# Reading a Nanobody Interface on a Nucleotidyltransferase Domain

Two neighbouring phenylalanines on a helix give this site its character: they offer a binder aromatic, water-shunning surface. The target is a nucleotidyltransferase domain protein from Carboxydothermus, and the binder is a nanobody. Every structure and every outcome below is a model's prediction, not a measurement, so experiments may show different binding.

Target sequence: MVPYSEKDIIEQREWLKKRQKRQEEEQKILREEALSKAQEIAEFIREKYGVKDVYLFGSLADENAFFTPISDIDIFIAGKIEGSFFKLVAECVDLAVPFQVHIVLEEDAPASLVEKVYREGKKL

Starting nanobody sequence: EVQLVESGGGLVQPGGSLRLSCAASGFTSGIYWVAWFRQAPGKEREGVSGIDLSGGSTYYADSVKGRFTISSDNAKNTVYLQMNSLRPEDTAVYYCARYRVEINGGSVRVLKSYWGKGTLVTVSS

The two are predicted to dock like this:
Amino acid sequence: MVPYSEKDIIEQREWLKKRQKRQEEEQKILREEALSKAQEIAEFIREKYGVKDVYLFGSLADENAFFTPISDIDIFIAGKIEGSFFKLVAECVDLAVPFQVHIVLEEDAPASLVEKVYREGKKL
Amino acid sequence: EVQLVESGGGLVQPGGSLRLSCAASGFTSGIYWVAWFRQAPGKEREGVSGIDLSGGSTYYADSVKGRFTISSDNAKNTVYLQMNSLRPEDTAVYYCARYRVEINGGSVRVLKSYWGKGTLVTVSS
């Protein structure tokens, strides 16, 4: 077994730097796409269901969190909606493709989750 | 192999009736919601009706309330849409969608969605 040469070490370091930069750019693009979908969903909910405020929470709301292809778009709906929550969720799934969705309605949500969203969430 | 197959579409006169079926196979255990959507040519897809297979809760779009009835036969893994008093504006391709969900209080996470290929309904004299 021949040990690594100085040239081999330098090449490995540069390869790792390039891979890291590609991964960061790919994650940024994915996050931007998911944020665009989240904004569309919020606008839809406000218009069709009589809601004033919709919040983003979870990894997409945290600039320092990883956002991966299997991450949810986490949506919190403040107050009450006009109409069926079931229908709202089904329509949001359609809008969110290819991302998964997690929908929380304030009036039925656990108090600890409601508090966390108002503390850490981003209004859309 | 997971499959959703819609059937029961066809040509019918205004005021007539049709019953659509959405047969499911290959699905694992879990909590599932089923919804019917429709899409007319040149229009956006819209929700028509849905059913929670575990709890039996249903919803209807305002445009179909009183005319359409959604139901399920869990032994056959089939959901039905009974469409009565059909109007020309009901003409569309009807799609069945099935959602695997996790529910915790007011929190719903949709884990997976599945779509059928659609069945055509034409309401014309």
């Amino acid at each position: 077994m021949v040990p690594y040469s100085e040239k081999d070490i330098i090449e490995q370091r540069e390869w790792l730097k390039k891979r890291q930069k590609r991964q960061e750019e790919e994650q940024k693009i994915l996050r931007e796409e998911a944020l665009s979908k989240a904004q569309e969903i919020a606008e839809f909910i406000r218009e069709k269901y009589g809601v004033k405020d919709v919040y983003l929470f979870g990894s997409l709301a945290d600039e320092n969190a990883f956002f991966t292809p299997i991450s949810d778009i986490d949506i919190f709906i403040a107050g009450k909606i006009e109409g069926s929550f079931f229908k709202l969720v089904a329509e949001c799934v359609d809008l969110a493709v290819p991302f998964q969705v997690h929908i929380v309605l304030e009036e039925d949500a656990p108090a600890s989750l409601v508090e966390k969203v108002y503390r850490e969430g981003k209004k859309l | 192999e997971v499959q959703l197959v819609e059937s029961g579409g066809g040509l019918v006169q205004p005021g007539g009736s049709l019953r659509l079926s959405c047969a499911a196979s290959g699905f694992t255990s879990g909590i599932y919601w089923v919804a019917w959507f429709r899409q007319a040519p040149g229009k956006e897809r819209e929700g028509v009706s849905g059913i929670d297979l575990s709890g039996g809760s249903t919803y209807y779009a305002d445009s179909v309330k009183g005319r359409f009835t959604i139901s399920s036969d869990n032994a056959k893994n089939t959901v039905y849409l009974q469409m009565n008093s059909l109007r020309p504006e009901d003409t569309a391709v009807y799609y069945c969608a099935r959602y695997r969900v996790e529910i915790n209080g007011g929190s719903v996470r949709v884990l997976k969605s599945y779509w059928g290929k659609g069945t055509l309904v034409t309401v014309s004299s």

Residues are numbered sequentially along each chain, not by an antibody scheme. The phenylalanines are the target's Phe85 and Phe86. Their helix continues through Val89, Ala90, Val93 and Asp94, beside a strand running from Val101 to Leu105, with Asp72 in a nearby loop. In the starting nanobody, Trp33, Asp52 and Tyr59 lie against Phe86, while the CDR3 residues Val108 and Val110 pair with the strand through their backbones. Arg45, in the framework, forms a salt bridge with Asp94; Arg109, in CDR3, forms one with Asp72.

Each mutant is built on the best design so far. Its replacements are carried forward only if it is predicted to be better; otherwise they are dropped.

## 1. V108N/R109E

With V108N/R109E, binding is predicted to weaken greatly. Both positions are in CDR3. Val108 packs against the target's Phe85 and Val89, and Arg109 bridges to Asp72 and hydrogen-bonds to His102. The mutant has no reliably modelled placement, so its new contacts cannot be read. Glu109 probably hurts by bringing negative charge towards Asp72, though Asn108 may share the blame.

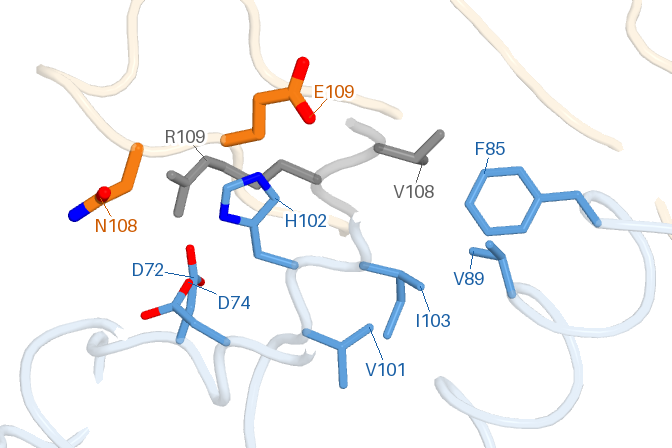
V108N/R109E near target residues Asp72, Phe85, Val89 and His102, laid onto the earlier pose; old side chains are gray, new ones orange, target residues blue. In every panel, a dashed line is a polar contact in that particular model; some don't hold up in repeat predictions, and the text doesn't count them.

## 2. I51F/Y99R/L111P

Against the target, the I51F/Y99R/L111P variant is predicted to perform far worse than the best design so far. Ile51 in CDR2 and Leu111 in CDR3 only graze the target's Phe86 and Gln100, but Tyr99 in CDR3 packs on Val93. No dependable pose emerges. A likely contributor is Arg99, which sets a charge against hydrophobic Val93.

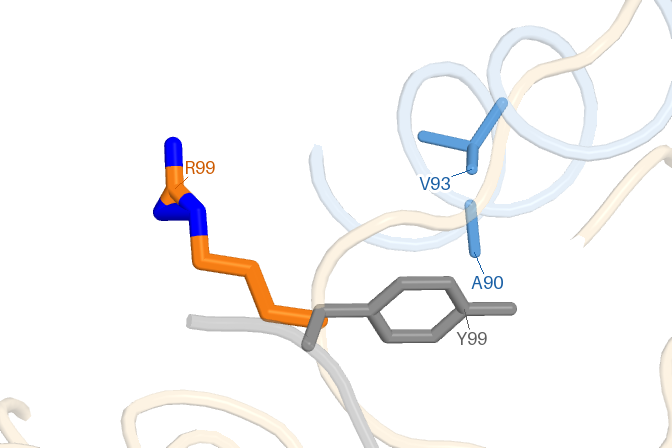
Y99R beside target residues Ala90 and Val93, laid onto the earlier design's pose.

## 3. V108L/L111G

For V108L/L111G, the consequence for complex formation with the target is a large predicted loss. Both replacements are in CDR3. Val108 fills a place against the target's Phe85 and Val89, while Leu111 lightly touches Gln100. The model cannot settle the mutant on the site. Leucine is larger than valine and may fit less well, but the glycine could matter equally.

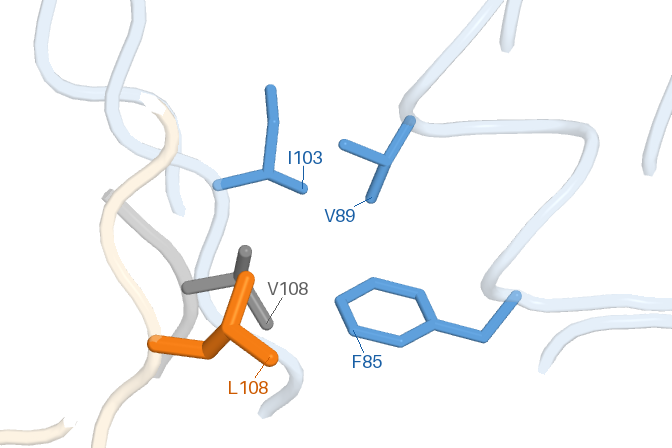
V108L beside target residues Phe85, Val89 and Ile103.

## 4. W33Q/Y59E/V110Y

With W33Q/Y59E/V110Y, binding is expected to weaken greatly. Trp33 (CDR1) packs on the target's Phe86 and Val89, Tyr59 (CDR2) on Phe86 and Lys87, and Val110 (CDR3) on Val93 and Val101. The mutant's position is too uncertain to show what replaces these contacts. Polar Gln33 and charged Glu59 probably suit the hydrophobic helix poorly.

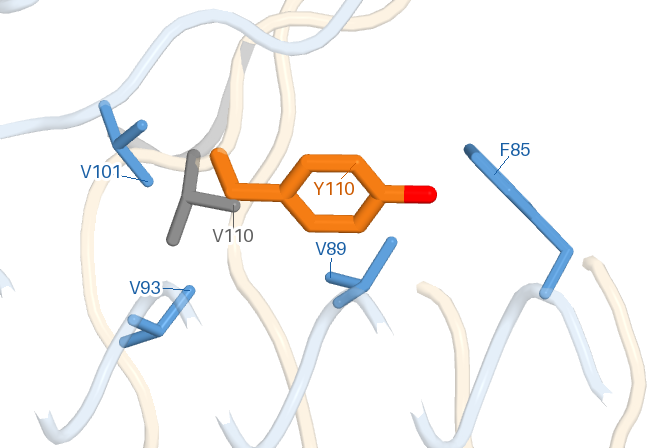
V110Y beside target residues Phe85, Val89, Val93 and Val101.

## 5. V34K/G50T/G106D

Against the target, the V34K/G50T/G106D variant is modelled as far worse than the best design so far. Val34 (CDR1) and Gly50 (CDR2) lightly touch the target's Phe86; Gly106 (CDR3) shares backbone hydrogen bonds with Leu105 and Asp108. The predicted pose is not trustworthy. Asp106 plausibly repels the target's Asp108, since both are negative.

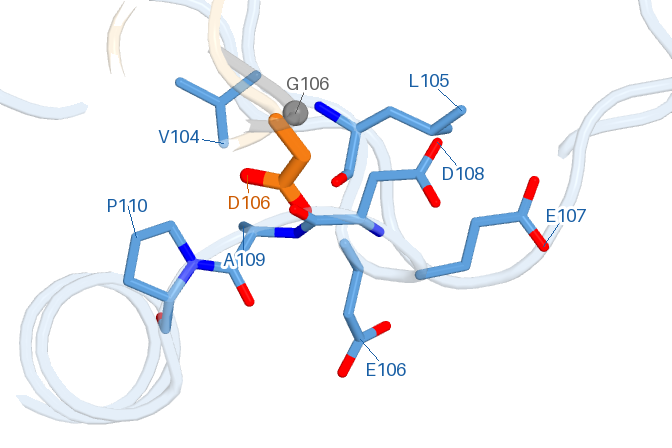
G106D near target residues Leu105 and Asp108, laid onto the earlier design's pose.

## 6. D52L/S113I

For D52L/S113I, the consequence for complex formation with the target is a large predicted loss. Asp52, in CDR2, packs on the target's Phe86, and Ser113, in CDR3, makes slight contact with Val93. Both replacements add hydrophobic surface near hydrophobic residues, yet the complex loses its clear pose. The known contacts do not explain why.

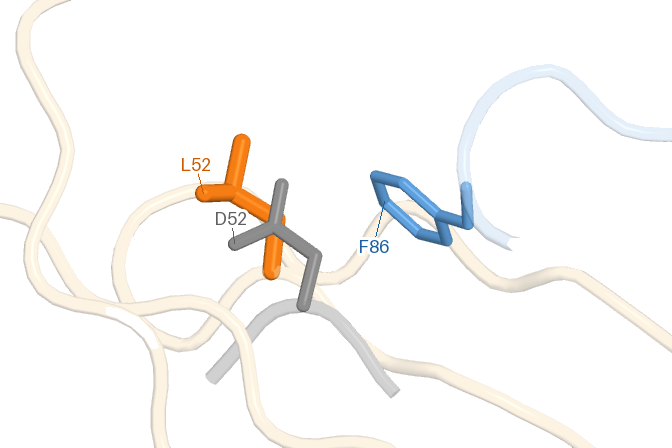
D52L beside target residue Phe86.

## 7. Y59R/S107G/R109Q

With Y59R/S107G/R109Q, binding is predicted to weaken greatly. Tyr59 (CDR2) lies on the target's Phe86 and Lys87; in CDR3, Ser107 hydrogen-bonds to His102 and Arg109 bridges to Asp72. The replacement contacts remain unresolved. One probable cost is Gln109, which is uncharged and cannot restore the salt bridge.

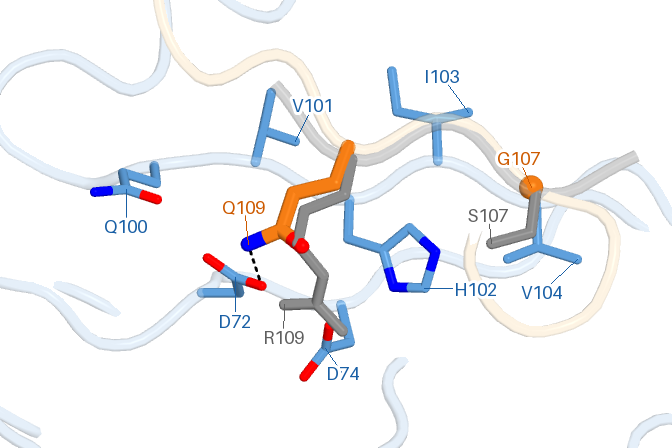
S107G/R109Q near target residues Asp72, His102 and Val104.

## 8. I51S/L111F

Against the target, the I51S/L111F variant is predicted to perform worse than the best design so far. Here the pose can be read. Ser51 in CDR2 still grazes the target's Phe86, as Ile51 does, and Phe111 in CDR3 still grazes Gln100, as Leu111 does. With contacts so alike, the interface offers no explanation for the loss.

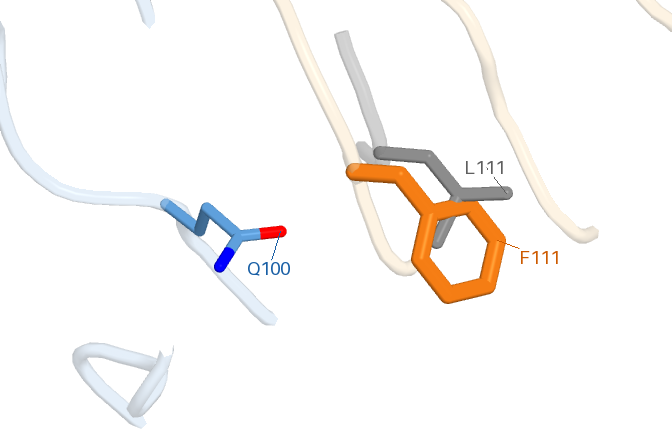
L111F beside target residue Gln100.

## 9. W33L/D52P/G105N

For W33L/D52P/G105N, the consequence for complex formation with the target is a large predicted loss. Trp33 (CDR1) packs on the target's Phe86 and Val89, Asp52 (CDR2) on Phe86, and Gly105 (CDR3) lightly meets Asp108. No secure pose remains. The three changes arrive together, and the contacts do not reveal which is costly.

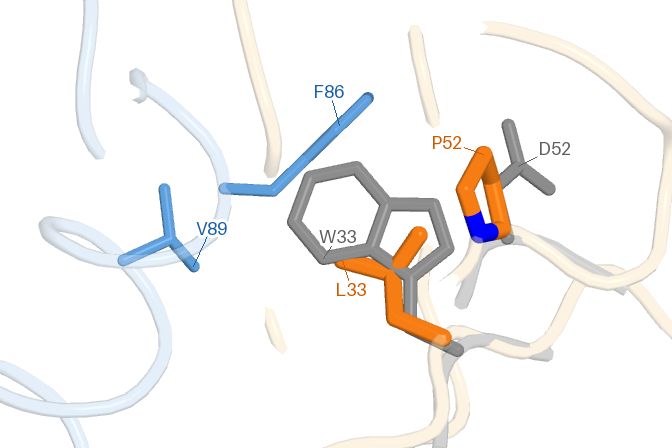
W33L/D52P beside target residues Phe86 and Val89.

## 10. S57V/Y59I/R109H

With S57V/Y59I/R109H, binding is expected to weaken greatly. In CDR2, Ser57 skims the target's Phe86 and Tyr59 packs on Phe86 and Lys87; in CDR3, Arg109 bridges to Asp72. The mutant cannot be placed with assurance. His109, usually less positively charged than arginine, is probably a weaker partner for Asp72.

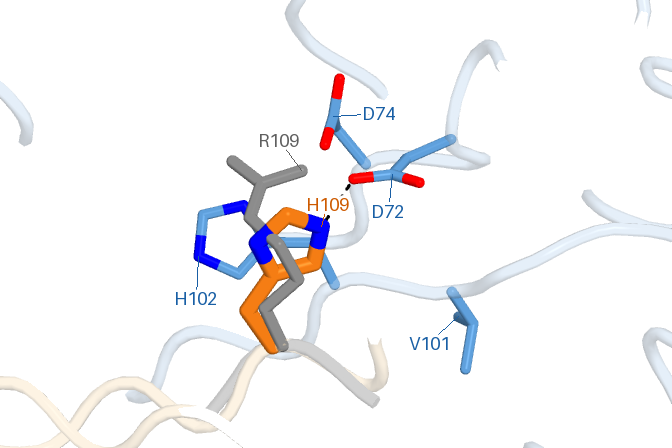
R109H near target residues Asp72, Val101 and His102.

## 11. Y59W/G105Q/S107E

Against the target, the Y59W/G105Q/S107E variant is predicted to perform better than the best design so far, and takes its place. In CDR2, Trp59 keeps Tyr59's packing on the target's Phe86 and Lys87. In CDR3, Gln105 replaces a light touch with a hydrogen bond to Asp108's backbone and packing on Pro110. Glu107 keeps Ser107's hydrogen bond to His102 and also packs on His102 and Val104. The added contacts may help, but their shares cannot be separated.

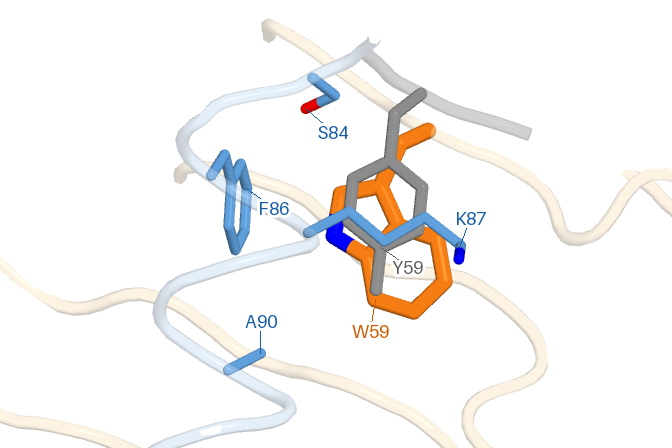
Y59W beside target residues Phe86, Lys87 and Ala90.

## 12. D52Y/L111N

For D52Y/L111N, the consequence for complex formation with the target is a predicted loss. Tyr52 in CDR2 still packs on the target's Phe86, as Asp52 does. In CDR3, Leu111's backbone hydrogen bond to Gln100 gives way to a faint touch by Asn111. Losing that bond may contribute, although D52Y is not tested separately.

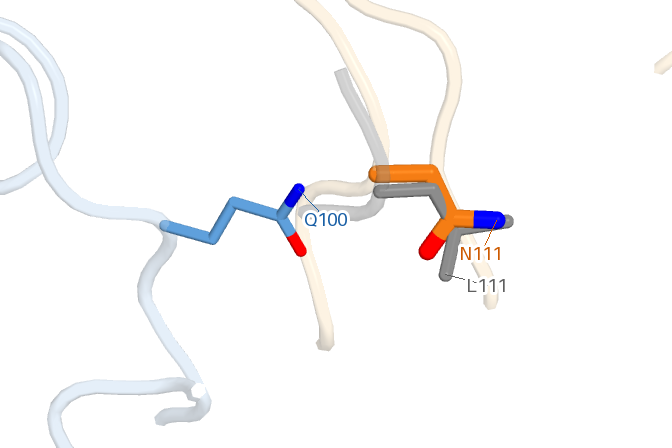
L111N beside target residue Gln100.

## 13. R109E/L111T

With R109E/L111T, binding is predicted to weaken. Both positions are in CDR3. Thr111 keeps Leu111's backbone hydrogen bond to the target's Gln100. Glu109 still packs on His102, but loses the salt bridge to Asp72 and the hydrogen bond to His102. Val108 also loses its packing on Phe85. Repulsion between negative Glu109 and Asp72 is the likeliest cost.

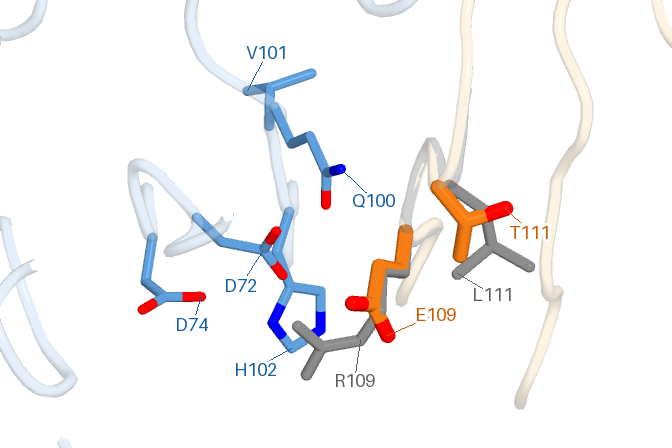
R109E/L111T near target residues Asp72, Gln100 and His102.

## 14. V34L/Y99W

Against the target, the V34L/Y99W variant is predicted to perform better than the best design so far, and replaces it. Leu34 in CDR1 has no steady target contact, where Val34 only grazes Phe86. In CDR3, Trp99 packs on the target's Ala90 as well as Val93, which Tyr99 already meets. Ser57 now packs on Phe86, Trp59 on Ala90 and Trp115 on Val97. Tryptophan's larger surface may favour this broader helix contact.

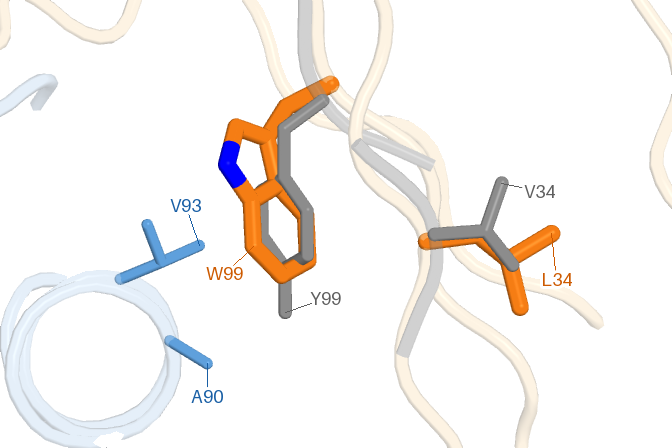
V34L/Y99W near target residues Ala90 and Val93.

## 15. S57D/W59Y/E107D

For S57D/W59Y/E107D, the consequence for complex formation with the target is a large predicted loss. In CDR2, Ser57 packs on the target's Phe86 and Trp59 on Phe86, Lys87 and Ala90. In CDR3, Glu107 hydrogen-bonds to His102 and packs on His102, Val104 and Leu113. The mutant's contacts cannot be assigned. Tyr59's smaller aromatic surface may contribute.

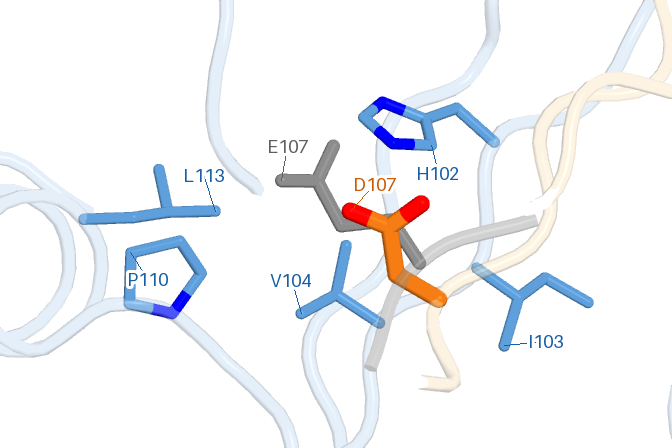
E107D near target residues His102, Val104 and Leu113.

## 16. W99S/E107S

With W99S/E107S, binding is predicted to improve, and this mutant becomes the best design so far. Both positions are in CDR3. Ser99 only brushes the target's Val93, whereas Trp99 packs on Ala90 and Val93. Ser107 packs on Val104 but loses Glu107's contacts with His102 and Leu113. Phe37 and Val108 also lose packing, on Ala90 and Phe85. Fewer contacts accompany a better prediction, which the interface does not explain.

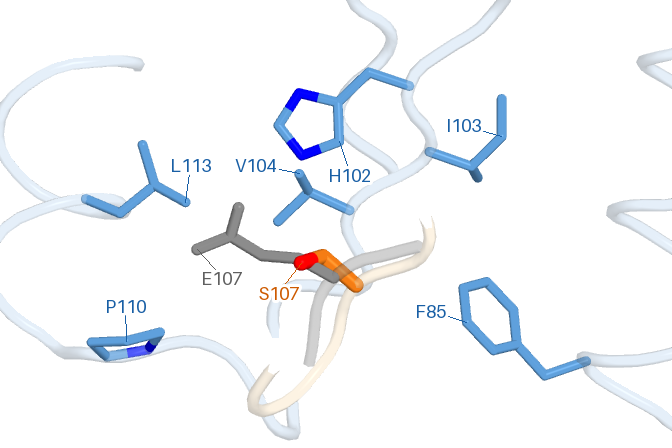
E107S near target residues His102, Val104 and Leu113.

## 17. W33L/Q105G/S113T

Against the target, the W33L/Q105G/S113T variant is predicted to perform better than the best design so far, and succeeds it. Leu33 in CDR1 keeps Trp33's packing on the target's Phe86 but not on Val89. In CDR3, Gly105 gives up Gln105's hydrogen bond to Asp108 and packing on Pro110, while Thr113 packs on Val93, which Ser113 only grazes. Phe37 regains Ala90, Ile103 packs on Phe86, and Gly106 regains its backbone bond to Asp108; Ser107 loses Val104. Threonine's extra bulk may help at Val93, but the changes are not isolated.

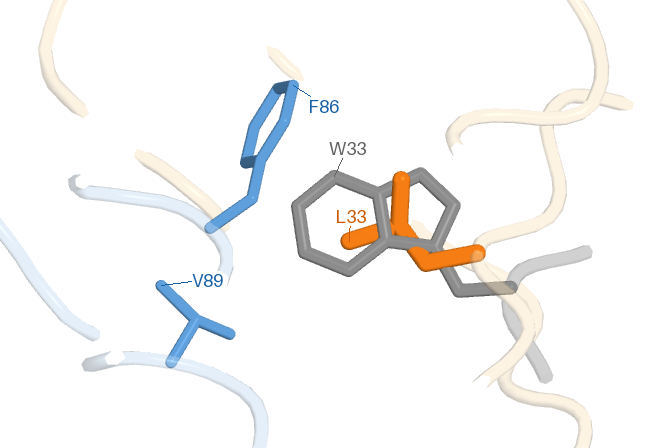
W33L beside target residues Phe86 and Val89.

## 18. W59Y/V108Y/T113A

For W59Y/V108Y/T113A, the consequence for complex formation with the target is a large predicted loss. Trp59 (CDR2) packs on the target's Ser84, Phe86, Lys87 and Ala90; in CDR3, Val108 packs on Phe85 and Val89, and Thr113 on Val93. No pose can be relied on. Tyr108 is much bulkier than valine and may not fit, though the other changes may also cost.

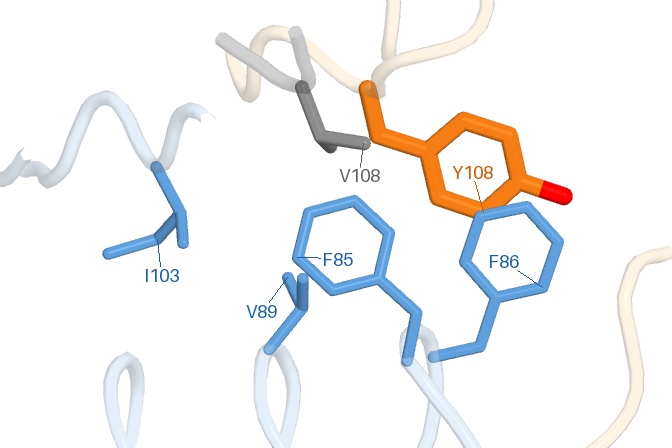
V108Y beside target residues Phe85, Phe86 and Val89, laid onto the earlier design's pose.

## What this target wants from a binder

The mutant W33L/Q105G/S113T remains the overall best, and is predicted to bind far better than the starting design. It differs from the start by W33L, V34L, Y59W, Y99S and S113T; positions 105 and 107 return to their original residues.

Final nanobody sequence: EVQLVESGGGLVQPGGSLRLSCAASGFTSGIYLLAWFRQAPGKEREGVSGIDLSGGSTWYADSVKGRFTISSDNAKNTVYLQMNSLRPEDTAVYYCARSRVEINGGSVRVLKTYWGKGTLVTVSS

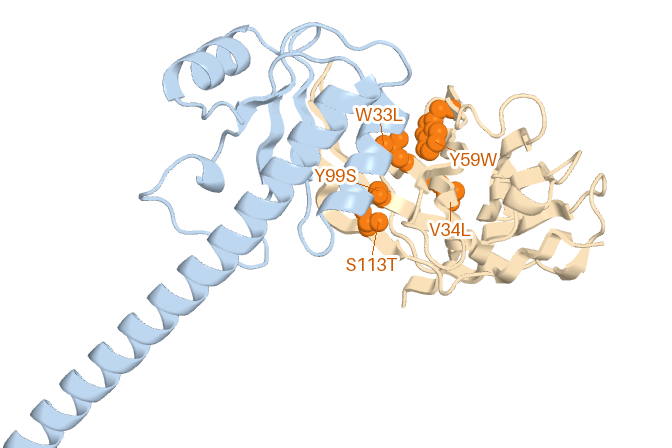
The whole final complex, with the target pale blue, the binder pale orange and the side chains that differ from the start as orange spheres.

The predictions favor a hydrophobic, partly aromatic face against the target's helix. At binder position 59, tryptophan covers Phe86, Lys87 and Ala90; charged residues, isoleucine and a return to tyrosine all appear in losing mutants. Position 33 tolerates leucine in the final setting, though not in an earlier combination. Position 108 favors valine beside Phe85 and Val89, since asparagine, leucine and tyrosine all accompany large losses.

Beside Asp72, the predictions favor arginine at position 109: glutamate, glutamine and histidine all fare worse, always alongside other changes. Keeping Gly106 and Val110 also seems prudent, as both make backbone hydrogen bonds to the target, though each is changed only once, in company. Asp52 and Leu111 likewise have no successful replacement.

Other positions give less settled advice. Position 99 accepts tryptophan and then serine, but arginine fails in combination. Position 107 accepts serine or glutamate, while glycine and aspartate appear in losing mutants. Threonine at 113 looks favorable against Val93, but isoleucine and alanine do not prosper in their combinations. Above all, avoid negative charge near Asp72, and do not judge a design by its number of contacts alone.